Mutating a nanobody against a bacterial acyltransferase

The starting design is a 120-residue nanobody (VHH), modelled with all three CDR loops against the strands and loops of an acyltransferase from Pseudomonadota. The effects described here come from predicted structures, and real binding may differ. Residues are numbered sequentially along each chain.

Target: MNRFNPGYFTEDELRDFGIASVGVNVRVARNCTIIGLANISIGDNVRIDGYSTITASGEGFFKLGSYIHLGGHSTILATGGVVMDDFTCISHGVRIYTTSDDYSGEIITNP

Starting nanobody: QVQLVESGGGLVQPGGSLRLSCAASGFKLSYYDISWVRQAPGEGFEWVSSIWGNGRILDGDSAKGRFTTSRDDAKNTLYLQMSNLQPEDTGVYYCATDKFGSKYGRYDSWGQGTQVTVSS

Backbone model:
């Protein structure tokens, strides 16, 4: 790990920072911005790449299953709740926005 | 290798109480969202409650005001304290790993269940 490749948080660091649930083989890039840690659950074998912004504050939640790769530079506004099922691979630069009124997992995204 | 074993069920009169246990081995309960789920004879599964790794508890309609979920991390054991039991609470109670910790949950690993029977 160096100043140009800051690496990933360990699973224990993620749990210590207050993420609600963290399984095994989980890597989250250290240069992500993550708000609402207590509302985030992460399964097994998950990688979240750098410069992503994830917000699950208030009544929101962000739940990831297992075998997931979230590409870098992504924005997840999970104020209305976001669920990523097992085996989801999302390329970099994805924008997902939800509101607190969206309980069904229907996601409104802008082109 | 991953195993969940429920216990503590039995026969109880209406208004009575039971405490169910779910002992886990092969993984740490505190790493995952875990749910209590029940099945009445001839019915589908009903979500009862969930506990997240950080201890946050979500209760289903059947549990509100009557059932309390808790976890002992040192014993790697989940508990369901049930009170004011009624005949409609009769069924088999399971604990399950639940990736979503809610009524929308998908359950990956299950115990064998423990029978709860409420009859006068």
């Amino acid at each position: 790990m160096n100043r140009f490749n800051p690496g990933y948080f360990t699973e224990d660091e993620l749990r210590d920072f207050g993420i609600a649930s963290v399984g095994v083989n989980v890597r989250v890039a250290r240069n992500c911005t993550i708000i609402g840690l207590a509302n985030i659950s992460i399964g097994d074998n998950v990688r979240i790449d750098g410069y992503s912004t994830i917000t699950a504050s208030g009544e929101g939640f962000f739940k990831l299953g297992s075998y997931i790769h979230l590409g870098g530079h992504s924005t997840i506004l999970a104020t209305g709740g976001v669920v990523m099922d097992d085996f989801t691979c999302i390329s970099h630069g994805v924008r997902i926005y939800t509101t607190s009124d969206d309980y069904s997992g229907e996601i409104i995204t802008n082109p | 290798q991953v195993q969940l074993v429920e216990s503590g069920g039995g026969l109880v009169q209406p208004g009575g109480s039971l405490r169910l246990s779910c002992a886990a081995s092969g993984f740490k309960l505190s790493y995952y969202d875990i749910s209590w789920v029940r099945q009445a004879p001839g019915e589908g599964f009903e979500w009862v409650s969930s506990i997240w790794g950080n201890g946050r508890i979500l209760d289903g309609d059947s549990a509100k005001g009557r059932f309390t979920t808790s976890r002992d991390d040192a014993k790697n054991t989940l508990y369901l304290q049930m009170s004011n039991l009624q005949p409609e609470d009769t069924g088999v109670y399971y604990c399950a790993t639940d990736k979503f910790g809610s009524k929308y949950g998908r359950y990956d690993s299950w115990g064998q269940g423990t029978q709860v029977t409420v009859s006068s």

In CDR1, Tyr31 lies against the target's Arg15 and Val24, hydrogen bonds to Arg15, and pairs its backbone with that of Val22. Tyr32 rests on the target's Gly23 and Asp44, hydrogen bonding to the latter. Asp33 hydrogen bonds to the target's Ser21 and Ser41 and forms a salt bridge with its Lys63.

In CDR2, Trp52 covers the target's Ala20, Asn39 and Lys63, while Gly53 and Asn54 make backbone hydrogen bonds with Ala20. Gly53 also bonds to the target's Ser21, Asn54 to its Ala38 backbone, and Arg56 to its Asn39. In CDR3, Phe100 touches the target's Val83, Arg106 pairs with its Asp85, and Asp108 sits near the like charge of its Asp86. This design is the first template, the best design so far, with which each step is compared.

The first step, Tyr31Trp/Asp33Gln/Arg56Tyr, is expected to hurt badly. The variant has no reliable placement on the target, so its contacts cannot be read. The mutations remove the hydroxyl at 31, the charge facing the target's Lys63 and the side chain that reaches its Asn39, and any of these might matter.

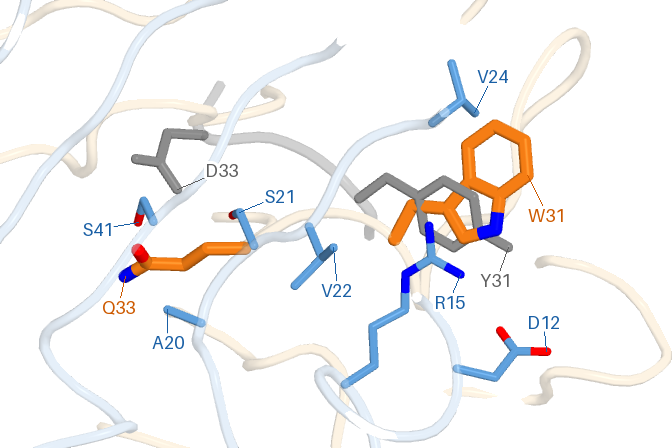
Tyr31Trp and Asp33Gln near the target's Arg15, Ser21, Val24 and Ser41, with old side chains gray, new ones orange and target residues blue. Only one of the repeated predictions is pictured each time, with dashes for its possible hydrogen bonds; the discussion ignores those that don't recur across predictions.

Tyr32Arg ranks far lower, and the complex becomes uncertain. Arginine could in principle pair with the target's Asp44, but it gives up the ring lying over Gly23. Glycine leaves the backbone exposed, a surface that a flat ring probably covers better than a flexible chain.

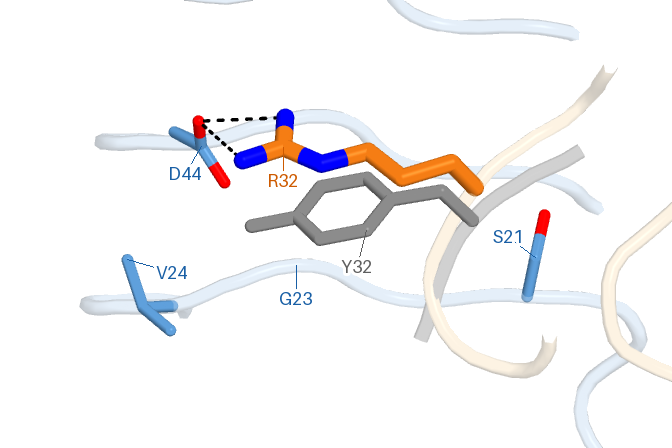
Tyr32Arg beside the target's Gly23, Val24 and Asp44.

With Trp52Tyr/Gly53Thr/Phe100Trp, predicted binding is greatly reduced and no dependable pose emerges. Gly53 brings the nanobody backbone up to the target's Ala20 and Ser21, where a branched side chain may not fit, though the two aromatic exchanges could also be responsible.

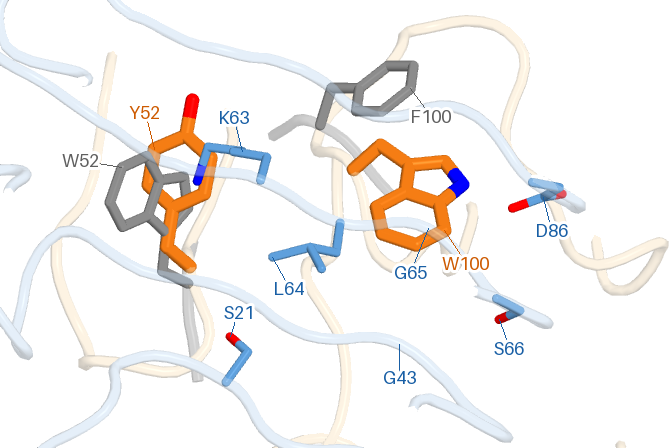
Phe100Trp and Trp52Tyr, laid onto the template's pose, near the target's Ser21, Lys63 and Asp86.

Asp33Glu is a much poorer predicted binder, without a settled position on the target. The charge is kept and the side chain grows by just one methylene. The space among the target's Ser21, Ser41 and Lys63 therefore seems sensitive to length and shape.

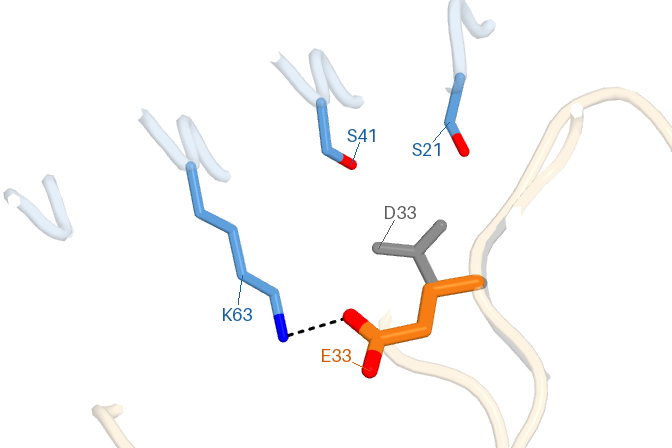
Asp33Glu with the target's Ser21, Ser41 and Lys63.

The calculation strongly disfavors Tyr31Trp/Gly53Val/Phe100Ile and cannot place it with confidence. It enlarges the ring by the target's Arg15, adds bulk near its Ala20 and removes the ring on its Val83. These effects cannot be separated.

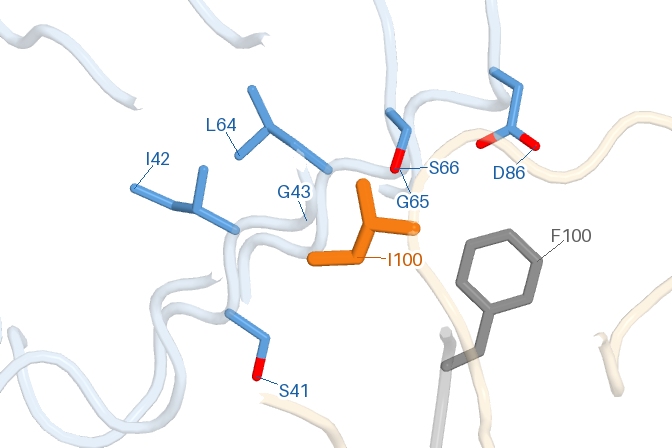
Phe100Ile, laid onto the template's pose, near the target's Leu64, Gly65 and Asp86.

Tyr31Asp/Phe100Leu/Tyr104Ile ranks far below the template, with no trustworthy pose. Aspartate might complement the target's Arg15, but it offers little surface to Val24. The variant also loses the aromatic rings at 100 and 104, although Tyr104 has no steady target contact.

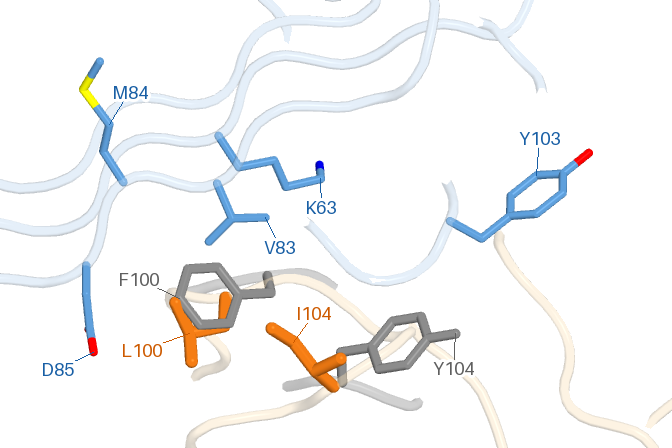
Phe100Leu and Tyr104Ile, laid onto the template's pose, near the target's Lys63, Val83 and Asp85.

For Tyr32Asn/Asp33Gly/Arg56His, predicted binding falls sharply and the docking is unresolved. Every replacement is smaller than the original, so the loops may no longer reach the target's Asp44, Ser41 and Asn39.

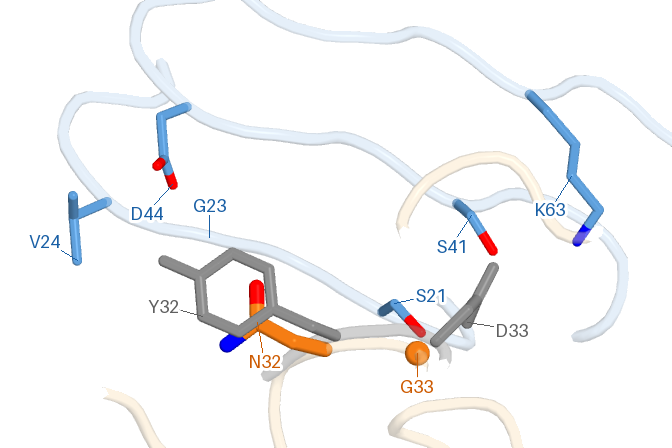
Tyr32Asn and Asp33Gly, laid onto the template's pose, near the target's Gly23, Ser41, Asp44 and Lys63.

Tyr31Lys/Asp33Gly/Tyr104Phe is expected to do considerable harm, and it too lacks a credible pose. Glycine leaves no side chain facing the target's Ser21 and Ser41, and lysine brings a positive charge toward its Arg15. The share of each mutation is unknown.

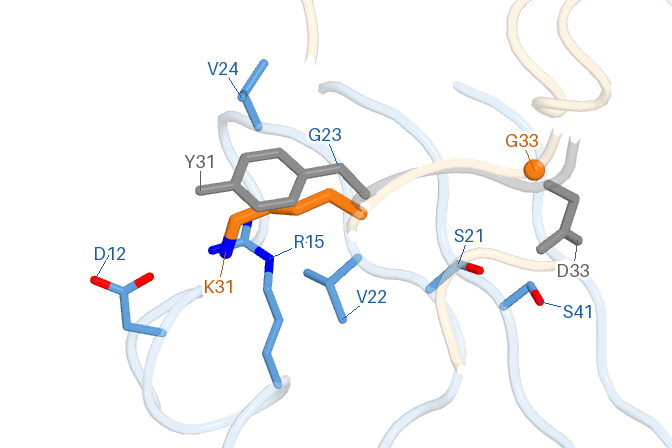
Tyr31Lys and Asp33Gly, laid onto the template's pose, near the target's Arg15, Ser21, Val24 and Ser41.

Tyr32Met ranks much lower, leaving the binding mode undefined. Methionine is hydrophobic, but it has neither a flat ring for the target's Gly23 nor a hydroxyl for its Asp44. Together with the arginine result, this suggests that the site favors tyrosine's combination of the two.

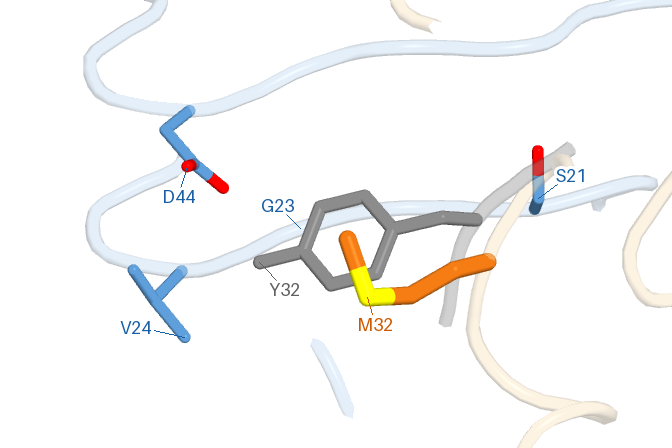
Tyr32Met beside the target's Gly23, Val24 and Asp44.

With Asp33Ile/Trp52Tyr/Tyr104Phe, predicted binding is improved. Ile33 only grazes the target's Ser21 and Ser41, and the aspartate's salt bridge is gone. Tyr52 keeps the contact with the target's Ala20 and now hydrogen bonds to Lys63, perhaps replacing Asp33 as its polar partner. Phe104 settles against the target's Phe61, a natural match between nonpolar rings, while Asn54 loses its bond to the target's Ala38. No single mutation can be credited, and Trp52Tyr and Tyr104Phe have each appeared in disfavored combinations. All three pass into the new template.

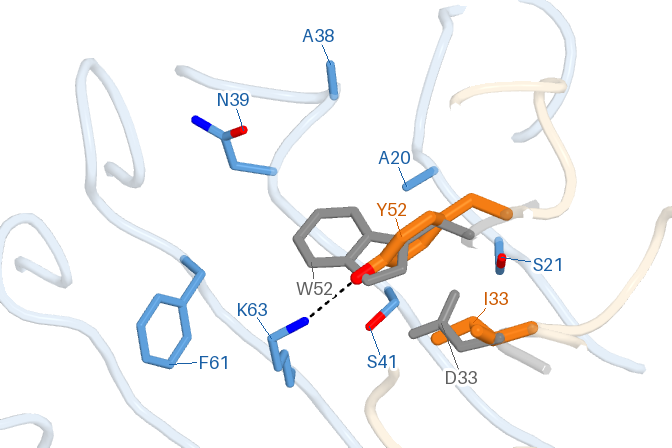
Trp52Tyr and Asp33Ile among the target's Ala20, Ser21, Ser41 and Lys63.

Tyr32Lys/Tyr52Leu/Arg106Lys is a far poorer predicted binder. Lys32 forms a salt bridge with the target's Asp44 but no longer covers Gly23. Leu52 still meets the target's Ala20 but cannot hydrogen bond to Lys63. Lys106 pairs only with the target's Asp85, whereas arginine in this template also reaches Asp86. Tyr31 loses its backbone bond to the target's Val22. The new salt bridge, and added packing of Ile33 and Lys99 on the target's Ser21 and Asp86 respectively, apparently do not compensate.

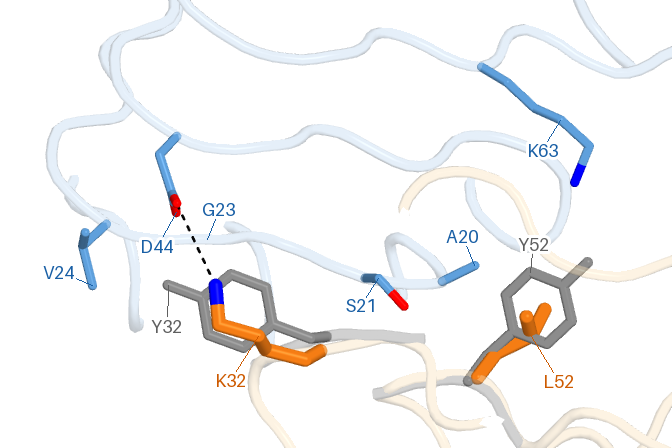
Tyr32Lys and Tyr52Leu near the target's Ala20, Gly23, Asp44 and Lys63.

Gly105Met is expected to help. Neither residue has a steady contact with the target, but the neighbors change: Lys99 comes against the target's Asp86 and Phe104 against its Val83, although Asp108 also lies close to Asp86. Replacing a flexible glycine may steady CDR3 in a shape that fits this surface. Met105 joins the template.

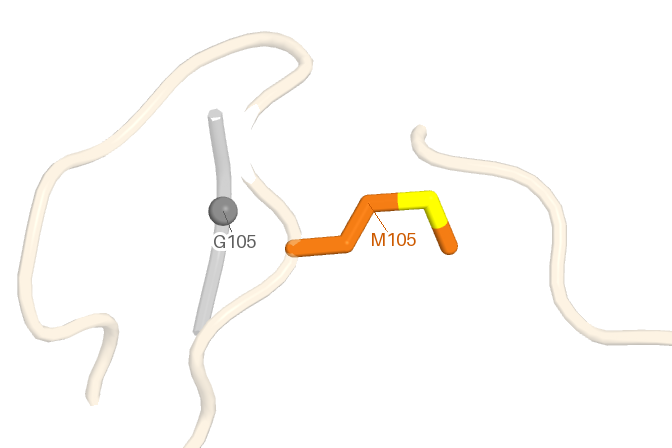
Gly105Met, with no target residue close enough to be drawn.

Tyr31Met/Tyr52Phe/Arg106Tyr is heavily disfavored, and the calculation finds no convincing pose. Phenylalanine lacks the hydroxyl that bonds to the target's Lys63, and tyrosine at 106 cannot form a salt bridge with its Asp85. Either loss is a plausible cause, as is the removal of the ring at 31.

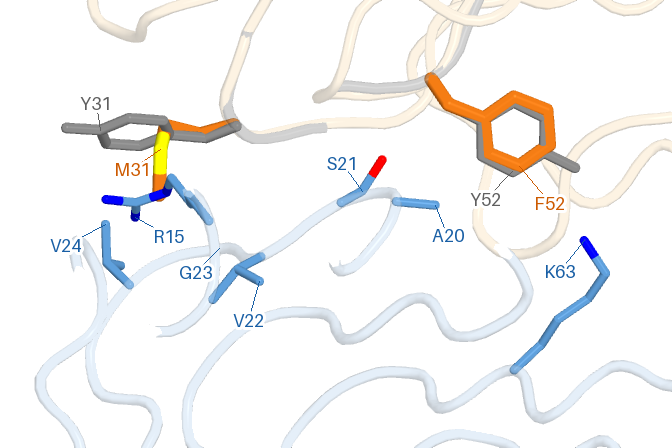
Tyr31Met and Tyr52Phe, laid onto the template's pose, near the target's Arg15, Ala20, Val24 and Lys63.

Tyr31Arg ranks lower than the template. Arginine keeps the contact with the target's Val24 but loses the backbone bond to Val22, and it puts a positive charge near Arg15 where a ring had rested. These changes may account for the drop in this template.

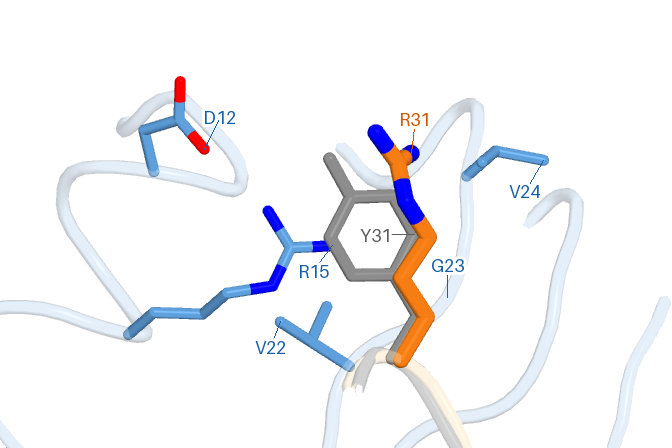
Tyr31Arg near the target's Asp12, Arg15, Val22 and Val24.

Ile34Met leaves predicted binding essentially unchanged. One hydrophobic side chain replaces another at a position with no steady target contact. The template keeps isoleucine.

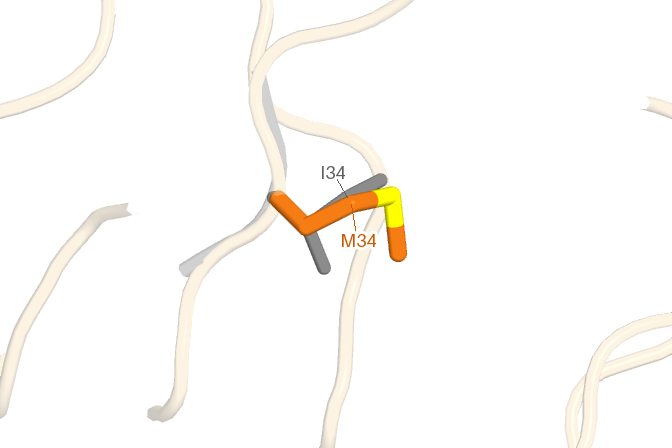
Ile34Met, with no target residue close enough to be drawn.

Ile33Val/Tyr52Arg/Arg56His ranks far lower and yields no reliable complex. Arginine at 52 would set a positive charge by the target's Lys63 in place of a hydrogen bond partner. This is a likely liability, but the shorter side chains at 33 and 56 may contribute.

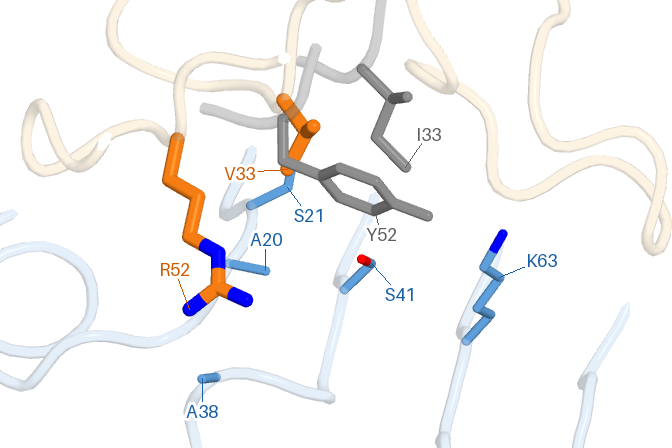
Tyr52Arg and Ile33Val near the target's Ala20, Ser21, Ser41 and Lys63.

Ile33Arg/Gly53Leu/Phe100Ile greatly reduces predicted binding and leaves the pose in doubt. In the present template, Phe100 lies across the target's Lys63, Val83, Met84 and Asp85 and makes a backbone hydrogen bond to Lys63. Isoleucine may cover that patch poorly, while the larger residues at 33 and 53 could crowd the region around the target's Ser21.

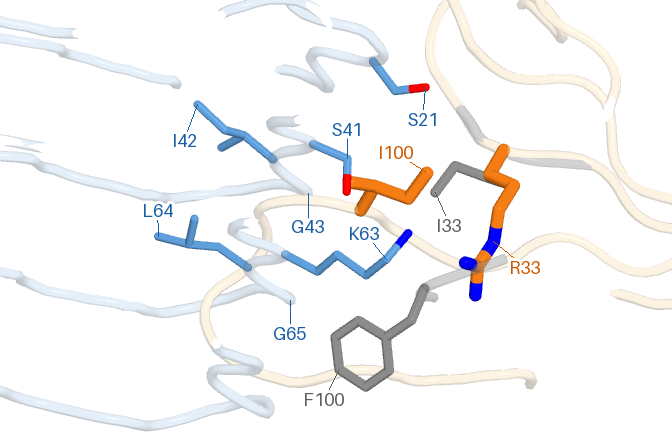
Phe100Ile and Ile33Arg, laid onto the template's pose, near the target's Ser21, Ser41 and Lys63.

Tyr31Arg/Ile34Met/Leu58Glu is favored by the calculation. Arg31 again touches the target's Val24 and sits near the like charge of Arg15. Met34 and Glu58, like the residues they replace, have no steady target contact, and Arg56 loses its bond to the target's Asn39. The contacts do not explain the gain. Tyr31Arg alone ranks lower and Ile34Met alone is neutral, which points to Leu58Glu or to an interplay among the three, but Leu58Glu is never tested by itself. All three are retained.

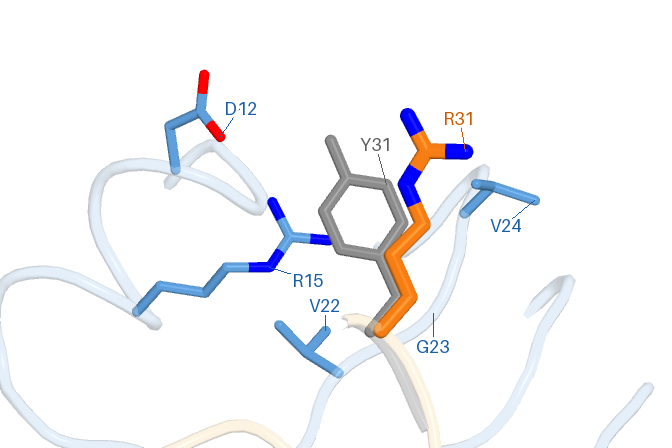
Tyr31Arg with the target's Asp12, Arg15, Val22 and Val24.

This variant is the best design overall. It carries Tyr31Arg/Asp33Ile/Ile34Met/Trp52Tyr/Leu58Glu/Tyr104Phe/Gly105Met, has a confidently modelled interface, and is a far better predicted binder than the start.

Final nanobody: QVQLVESGGGLVQPGGSLRLSCAASGFKLSRYIMSWVRQAPGEGFEWVSSIYGNGRIEDGDSAKGRFTTSRDDAKNTLYLQMSNLQPEDTGVYYCATDKFGSKFMRYDSWGQGTQVTVSS

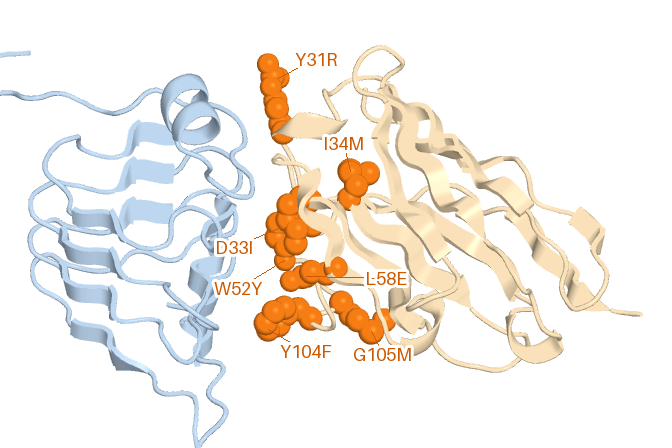
The whole final complex, with the target pale blue, the nanobody pale orange and the side chains that differ from the start as orange spheres.

Against this target, the predictions favor aromatic side chains with well-placed polar partners. The clearest case is tyrosine at nanobody position 32, covering the target's Gly23 and bonding to Asp44. Tyrosine at 52 serves the target's Ala20 and Lys63, while Gly53 and Asn54 pair with the Ala20 backbone. In CDR3, Phe100 and Phe104 cover the patch around the target's Phe61, Lys63 and Val83. Arg106 forms salt bridges with the target's Asp85 and Asp86, and Lys99 with Asp86. Methionine is preferred to glycine at 105, apparently through its effect on the loop.

The predictions argue against arginine or methionine at 32 and glutamate at 33, where isoleucine is accepted without any salt bridge. Adding a side chain at 53, replacing Phe100 or Arg106, and exchanging Tyr52 for leucine, phenylalanine or arginine also look unfavorable, though these are seen only in combinations. Arginine at 31, next to the target's Arg15, is favored only together with Met34 and Glu58, and is best avoided on its own.